# Substitutions in a minibinder against an archaeal signal recognition particle 19 kDa protein

An arginine near the C-terminus of the target lay against both of the binder helices that formed the starting interface, meeting aromatic, acidic and methionine side chains. The target was the archaeal signal recognition particle 19 kDa protein, and the binder was a 94-residue minibinder that approached it through helices 2 and 3. Nothing was measured in the laboratory; all structures and effects on binding were computed.

Target sequence: MRITLYSEYFNEKNSRRLGRKINQKAAKNFTNEKLESILRDLKINFSTRKGAYPRTFYNESVIYDIESEIRKSSLIKIIERRLS

Starting binder sequence: SSEEERRALVRRARELIRRVPGLSRRVPAFRRRMKRSGKYDPDEDGYLVDYHGAYLQASRVLARLVRDGAPIKKLKSLIAVVAIAHHDISQMVQ

Predicted structure:
């Protein structure tokens, strides 16, 4: 199935209300390069495109289009652990 | 050959699936141990419960992929996901 991850899900400066989906400790370690490395280690196909609006001056806003057989919430939980 | 590669992946997937019950029993045992020791942290406990759920979901998907004869590429990905999740939970509950 196709799922979409937004770099905003991992931004330490976002509250969970504003879209952060991982704990703040893991978010402090986030970079786009680390997320892409995690996806490659999981052997998950993905492509990237520019986010609609930049939200942080530390990382560019990126949208990940992902082919995944597991549901989005499960994938995000695994990413969160691998960032920690 | 592609057929030989598939059989090897199916064997690996079945091995991972066989390990699910053993690992899954370790989660509640660890949670009891943390509560008894006074080391209980509700945030860490909730994280472990959620991750265990993700591991179980991924393992059910892998079992379905094996049963349904899924493409090699999908098998490789789910094997990586389940193996990584197994390793992580094993570390959490040591």
């Amino acid at each position: 199935m196709r799922i979409t991850l937004y770099s905003e899900y991992f931004n330490e400066k976002n509250s969970r209300r504003l879209g952060r989906k991982i704990n703040q400790k893991a978010a402090k370690n986030f970079t786009n390069e680390k997320l892409e490395s995690i996806l490659r280690d999981l052997k998950i196909n993905f492509s990237t495109r520019k986010g609609a609006y930049p939200r942080t001056f530390y990382n560019e806003s990126v949208i990940y289009d992902i082919e995944s057989e597991i549901r989005k919430s499960s994938l995000i939980k695994i990413i969160e652990r691998r960032l920690s | 050959s592609s057929e030989e590669e598939r059989r090897a992946l199916v064997r690996r997937a079945r091995e991972l699936i066989r390990r699910v019950p053993g690992l899954s029993r370790r989660v509640p045992a660890f949670r009891r141990r943390m509560k008894r020791s006074g080391k209980y942290d509700p945030d860490e406990d909730g994280y472990l419960v959620d991750y265990h759920g993700a591991y179980l979901q991924a393992s059910r998907v892998l079992a379905r992929l094996v049963r349904d004869g899924a493409p090699i590429k999908k098998l490789k990905s789910l094997i990586a996901v389940v193996a990584i999740a197994h390793h992580d939970i094993s570390q959490m509950v040591q």

A script chose the substitutions, all of them in the binder. Each candidate was built from and compared with the parent sequence, meaning the best design up to that point.

(1) The first candidate changed Asp50 to Trp and Leu65 to Ile, both in helix 2. Asp50 had formed a salt bridge with target Lys77, whereas Leu65 had only grazed target Glu69. Benchmarked against the parent sequence, the candidate ranked far lower for predicted binding and was discarded. It could not be placed reliably on the target. Loss of the charge pair was a plausible cause, although neither substitution was tested alone.

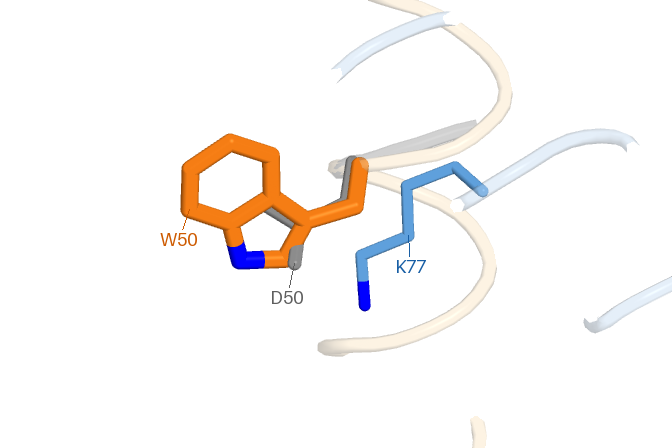
Asp50 to Trp beside target Lys77, with the old side chain in gray, the new one in orange and the target in blue. Only one of the repeated predictions is pictured each time, with dashes for its possible hydrogen bonds; the text counts only contacts that most of the models share.

(2) Leu65 to Ile was next paired with Asp88 to Trp in helix 3. Leu65 had lain at the margin near target Glu69, while Asp88 had rested against target Arg81 and formed a salt bridge with Arg82. Our model estimated that the pair greatly diminished binding, and the parent sequence was kept. No dependable bound arrangement emerged. A bulky neutral ring may have been a poor replacement for a carboxylate beside arginines, but Ile65 could also have contributed.

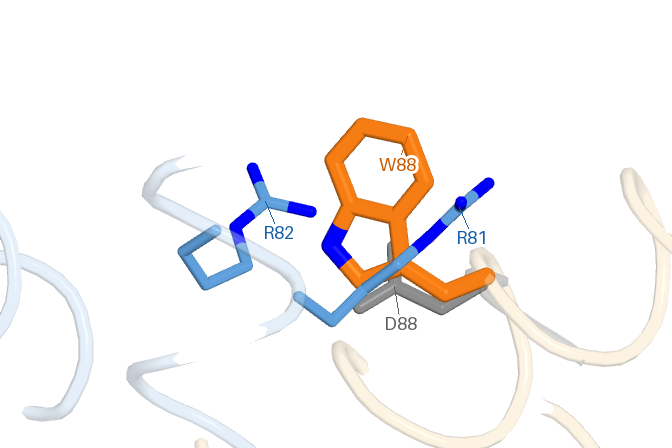
Asp88 to Trp, superimposed on the parent sequence's pose, with target Arg81 and Arg82.

(3) Ser77 in helix 3 was changed to Thr. The serine had hydrogen-bonded to the backbone of target Leu42 and Lys43 and lain against Lys43. In the prediction, the Thr77 candidate looked like a much worse binder than the parent sequence, and it was set aside. Its position on the target was uncertain. Threonine keeps the hydroxyl and adds only a methyl group, so the contacts did not explain so large a drop.

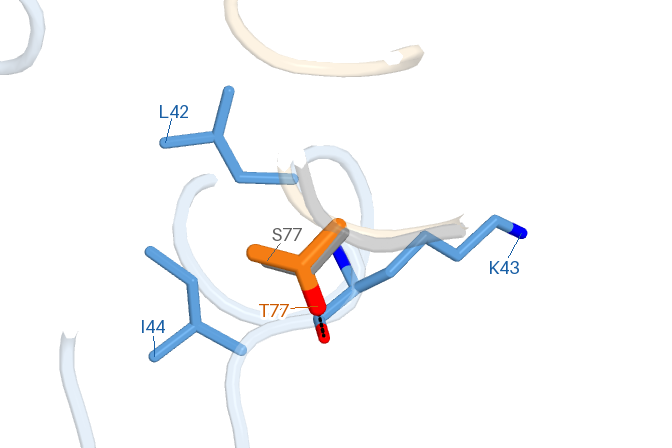
Ser77 to Thr with target Leu42, Lys43 and Ile44.

(4) Leu78 in helix 3, which had made marginal contact with target loop residues Glu69 and Ile70, was changed to Tyr. Compared with the parent sequence, this candidate ranked far lower for computed binding and was dropped. The model settled on no convincing complex. Because the leucine had contributed little direct contact, the larger, more polar ring may have crowded the loop or disturbed the binder's own packing.

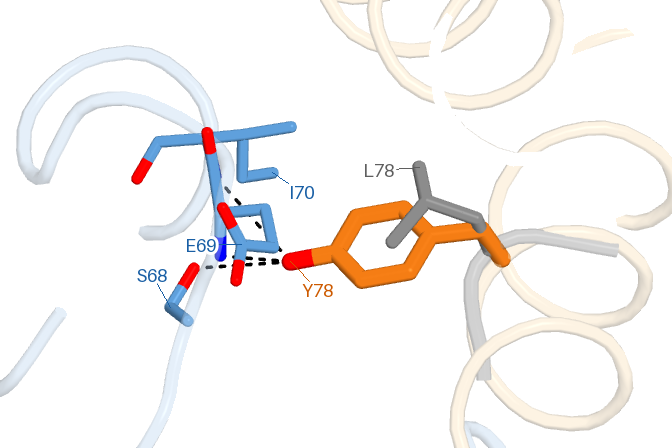
Leu78 to Tyr with target Ser68, Glu69 and Ile70.

(5) Arg64 to Phe in helix 2 was combined with Asp88 to Tyr in helix 3. Arg64 had formed a salt bridge with target Glu69, and Asp88 had paired with target Arg82 while touching Arg81. Our model estimated that these substitutions sharply weakened binding, and neither was retained. The binding geometry was unresolved. Aromatic rings probably could not replace the charge pairing, though the share of each substitution was unknown.

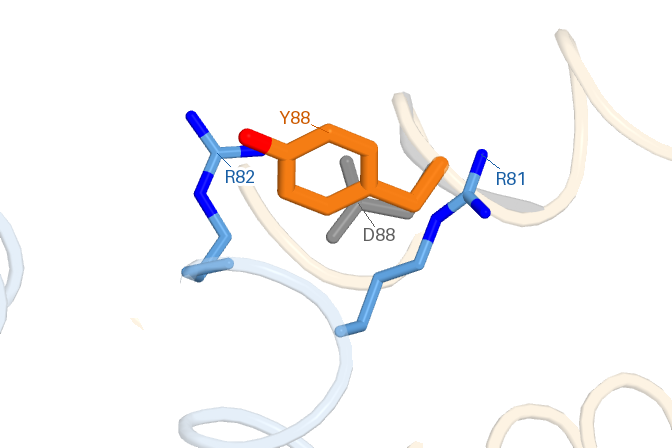
Asp88 to Tyr, overlaid on the parent sequence's pose, with target Arg81 and Arg82.

(6) Tyr47 to His in helix 2 was combined with Ser77 to Thr in helix 3. Tyr47 had lain against target Lys77, Glu80 and Arg81 and hydrogen-bonded to the Arg81 backbone; Ser77 had bonded to the backbone of target Leu42 and Lys43. As modelled, the candidate looked like a better binder than the parent sequence and replaced it. His47 hydrogen-bonded to target Glu80 and still touched Arg81. Thr77 kept the backbone bond to target Lys43 but not to Leu42, and binder Ile84 gained contact with target Asp41. Since Thr77 alone had fared poorly, His47 made the difference in this background, perhaps because its smaller polar ring suited Glu80. Whether Thr77 helped alongside it was not established.

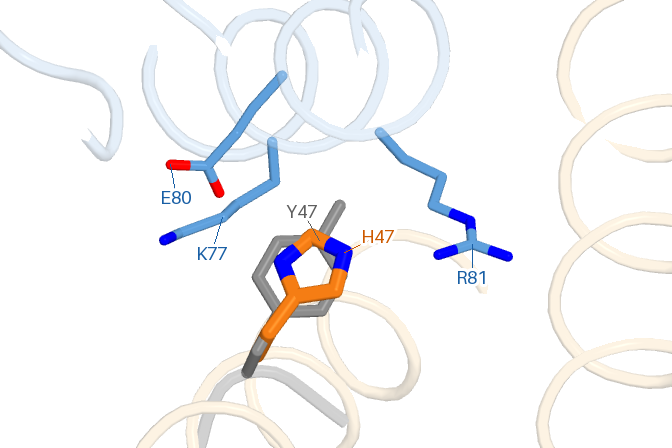
Tyr47 to His with target Lys77, Glu80 and Arg81.

(7) With His47 and Thr77 in place, Asp50 was changed to Asn in helix 2 and Lys74 to Met in helix 3. The original residues had formed salt bridges with target Lys77 and Glu69, respectively. Benchmarked against the parent sequence, the candidate ranked far lower for predicted binding and was rejected. No trustworthy placement was obtained. Both replacements roughly preserved size while removing charge, which suggested that at least one of the charges mattered.

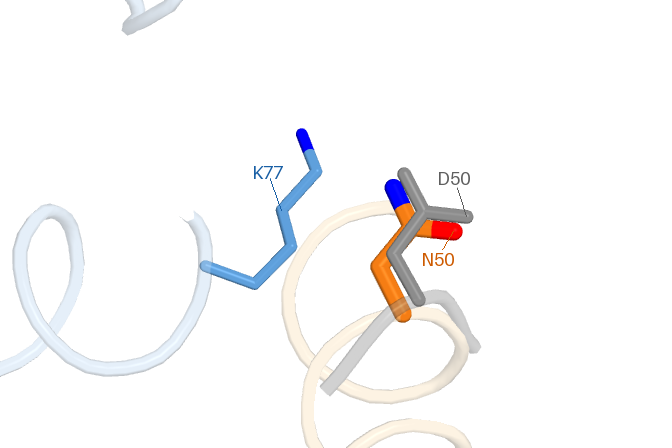
Asp50 to Asn with target Lys77.

(8) Ala54 was changed to Met and Val61 to Ser, both in helix 2. Ala54 had touched target Ser74, and Val61 had rested against target Glu69 and Ile70. Our model estimated that the pair greatly diminished binding, so the parent sequence stood. Met54 reached target Ile78 as well as Ser74, while Ser61 made no persistent contact. Binder Thr77 and Val81 gained contacts, but Asp50 lost its salt bridge to target Lys77, and His47 and Gln57 no longer lay against target Glu80 and Ile70, respectively. The longer methionine, the missing valine or both may have shifted the binder across the site.

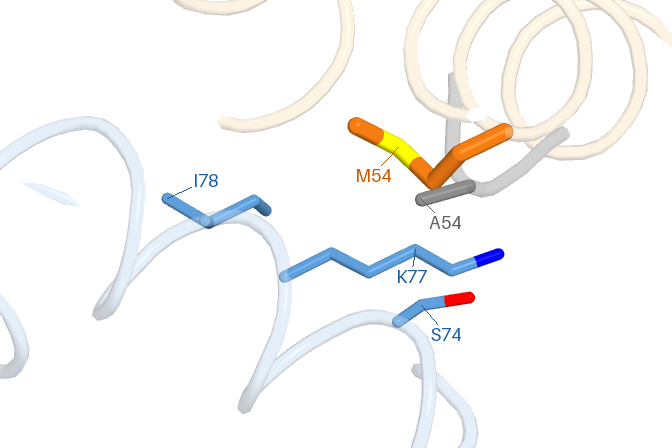
Ala54 to Met with target Ser74, Lys77 and Ile78.

(9) Asp88 in helix 3, which had touched target Arg81 and paired with Arg82, was changed to Glu. The Glu88 candidate looked like a much worse binder than the parent sequence in the calculation and was not kept. It had no well-defined position on the target. Because the charge was conserved, the result suggested that this position also depended on the short reach of aspartate.

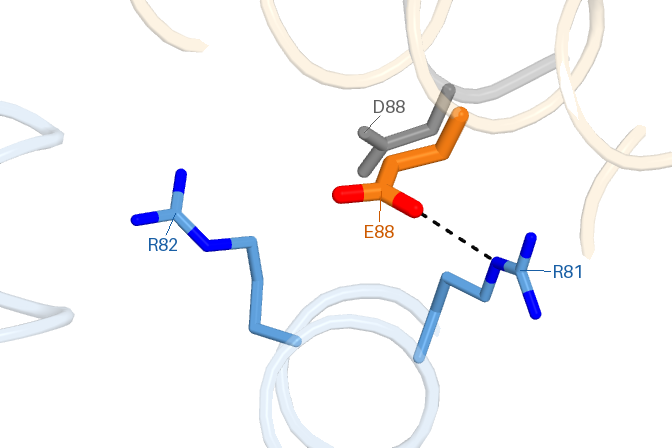
Asp88 to Glu with target Arg81 and Arg82.

(10) Lys76 in helix 3, which had only brushed target Lys43, was changed to Tyr. Set against the parent sequence, the candidate ranked far lower for modelled binding and was discarded. The predicted complex was too uncertain to interpret, and the lysine's slight contact did not account for the result.

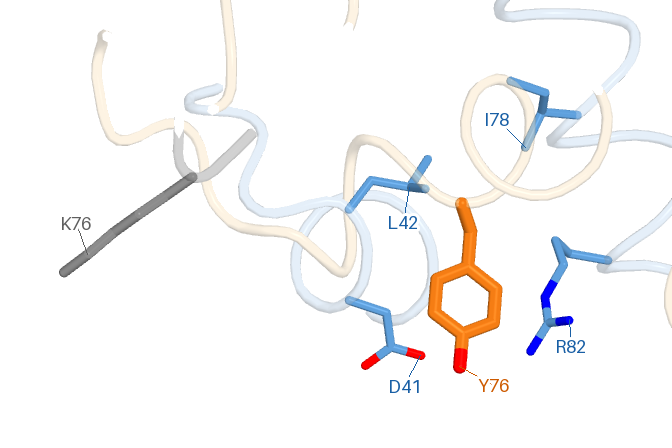
Lys76 to Tyr, superimposed on the parent sequence's pose, with target Asp41, Leu42, Ile78 and Arg82.

(11) Tyr51 in helix 2 was changed to Ile. Its ring had lain across target Lys77, Ile78 and Arg81. Our model estimated that the substitution severely reduced binding, and Tyr51 was retained. Of those partners, Ile51 kept only Ile78, which binder Ala54 now also touched. Binder His47 lost its hydrogen bond to target Glu80, and binder Asp50 came close to that same negative charge. The broad ring had probably covered the aliphatic stems of the lysine and arginine in a way that a shorter, branched side chain could not.

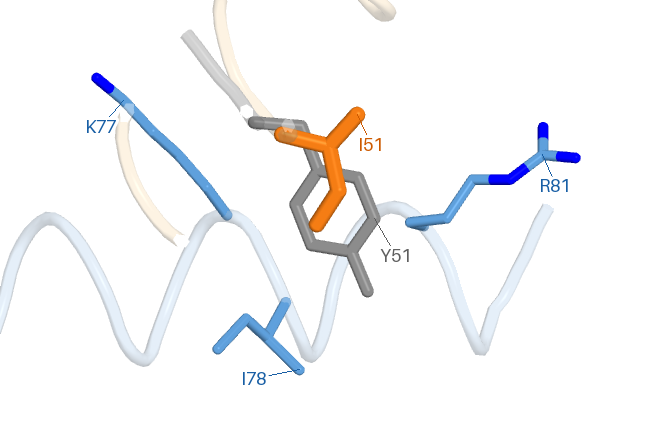
Tyr51 to Ile with target Lys77, Ile78 and Arg81.

(12) His47 to Gln was combined with Arg64 to Asp, both in helix 2. His47 had hydrogen-bonded to target Glu80 and touched Arg81, and Arg64 had paired with target Glu69. By prediction, the candidate looked like neither a better nor a worse binder than the parent sequence, which was kept. Gln47 only skimmed target Asn23 and Arg81, and Asp64 had no stable partner. Binder Tyr51 also lost contact with target Lys77, as did binder Asp88 with target Arg81. The contacts did not explain why these losses were tolerated.

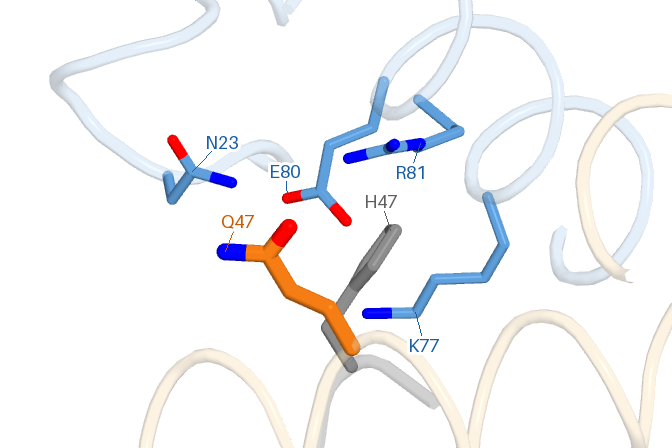
His47 to Gln with target Asn23, Lys77, Glu80 and Arg81.

(13) Gln57 in helix 2, which had rested against target loop residues Ile70 and Arg71, was changed to Glu. Benchmarked against the parent sequence, the candidate ranked higher for predicted binding and was carried forward. Glu57 preserved those contacts and added a salt bridge with target Arg71, along with hydrogen bonds to the Arg71 backbone and to Ser74. Binder Arg60 no longer sat near the like charge of Arg71, and binder Val61 lost contact with target Ile70. The gain probably came from offering the arginine an opposite charge with almost no change in shape.

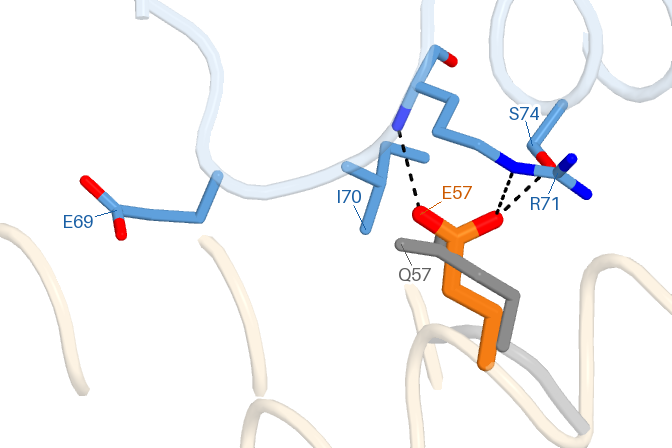
Gln57 to Glu with target Glu69, Ile70, Arg71 and Ser74.

(14) In the parent sequence now carrying Glu57, Val81 was changed to Trp and Asp88 to Lys, both in helix 3. Val81 had touched target Leu42, and Asp88 had engaged target Arg81 and Arg82. Our model estimated that the pair greatly diminished binding, and both were dropped. No reliable complex was found. Tryptophan may have been too large for the space beside Leu42, and lysine may have been repelled by the arginines; the effects could not be separated.

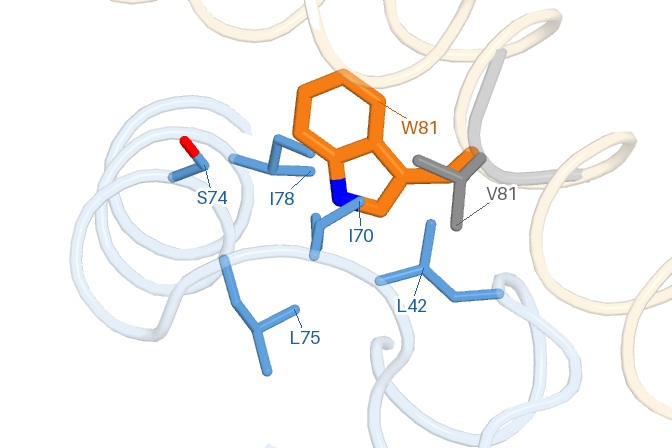
Val81 to Trp, overlaid on the parent sequence's pose, with target Leu42, Ile70, Ser74, Leu75 and Ile78.

(15) His47 in helix 2 was changed to Asp. In this parent sequence it had touched target Lys77, Glu80 and Arg81 and hydrogen-bonded to Glu80. The Asp47 candidate looked about equal to the parent sequence in predicted binding, so His47 stayed. Asp47 formed a salt bridge with target Lys77 but lay near the negative charge of Glu80. The new attraction may have offset that repulsion and the lost hydrogen bond.

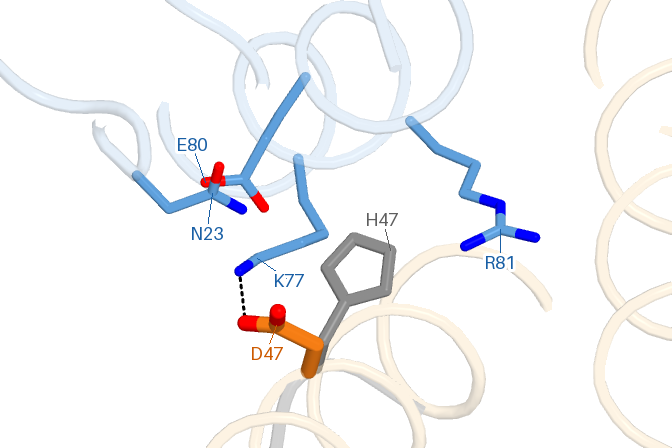
His47 to Asp with target Asn23, Lys77, Glu80 and Arg81.

(16) Lys74 to Val was combined with Asp88 to Glu, both in helix 3. Lys74 had formed a salt bridge with target Glu69, and Asp88 had paired with target Arg82 beside Arg81. Compared with the parent sequence, the candidate ranked far lower for computed binding and was rejected. Its orientation on the target could not be determined. Glu88 alone had produced a large predicted loss earlier, so the cost of Val74 remained unknown.

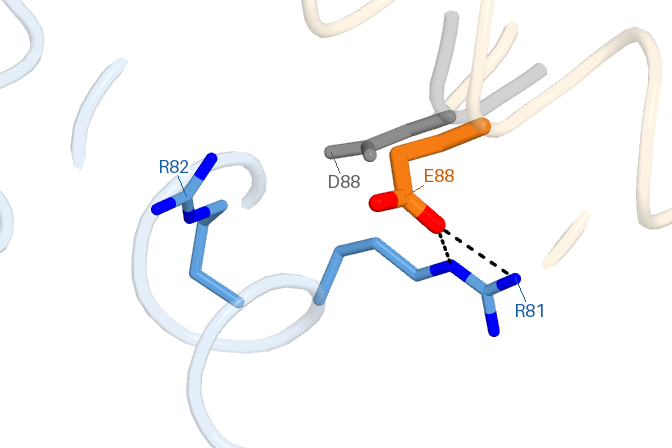
Asp88 to Glu beside target Arg81 and Arg82.

The best design overall was candidate 13, which carried Tyr47 to His, Gln57 to Glu and Ser77 to Thr. It ranked far above the starting design for predicted binding, and its interface was modelled with confidence.

Final binder sequence: SSEEERRALVRRARELIRRVPGLSRRVPAFRRRMKRSGKYDPDEDGHLVDYHGAYLEASRVLARLVRDGAPIKKLKTLIAVVAIAHHDISQMVQ

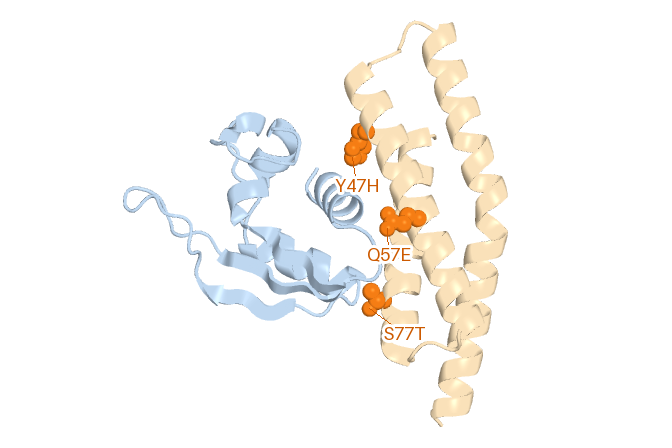
The whole final complex, with the target in pale blue, the binder in pale orange and the side chains that differ from the start as orange spheres.

For this target, the predictions favored acidic side chains of suitable length opposite the basic residues: binder Glu57 at target Arg71, Asp50 at Lys77 and Asp88 at Arg82. Single substitutions supported glutamate over glutamine at position 57 and aspartate over glutamate at position 88. Support for Asp50, and for binder Lys74 opposite target Glu69, came only from paired substitutions. The predictions also favored a broad aromatic ring at position 51, spanning target Lys77, Ile78 and Arg81. At position 47 they preferred histidine to tyrosine when Thr77 was present, but accepted aspartate, or glutamine together with Asp64.

The remaining interface in the favored design included a hydroxyl side chain at binder position 77 against the backbone of target Lys43, and nonpolar Ala80, Val81 and Ile84 around target Leu42. The predictions argued against tyrosine at binder positions 76 and 78, even though the original residues had made little contact. Less directly, they argued against added bulk at positions 54 and 81, and they disfavored every candidate that replaced Asp50, Tyr51, Lys74 or Asp88.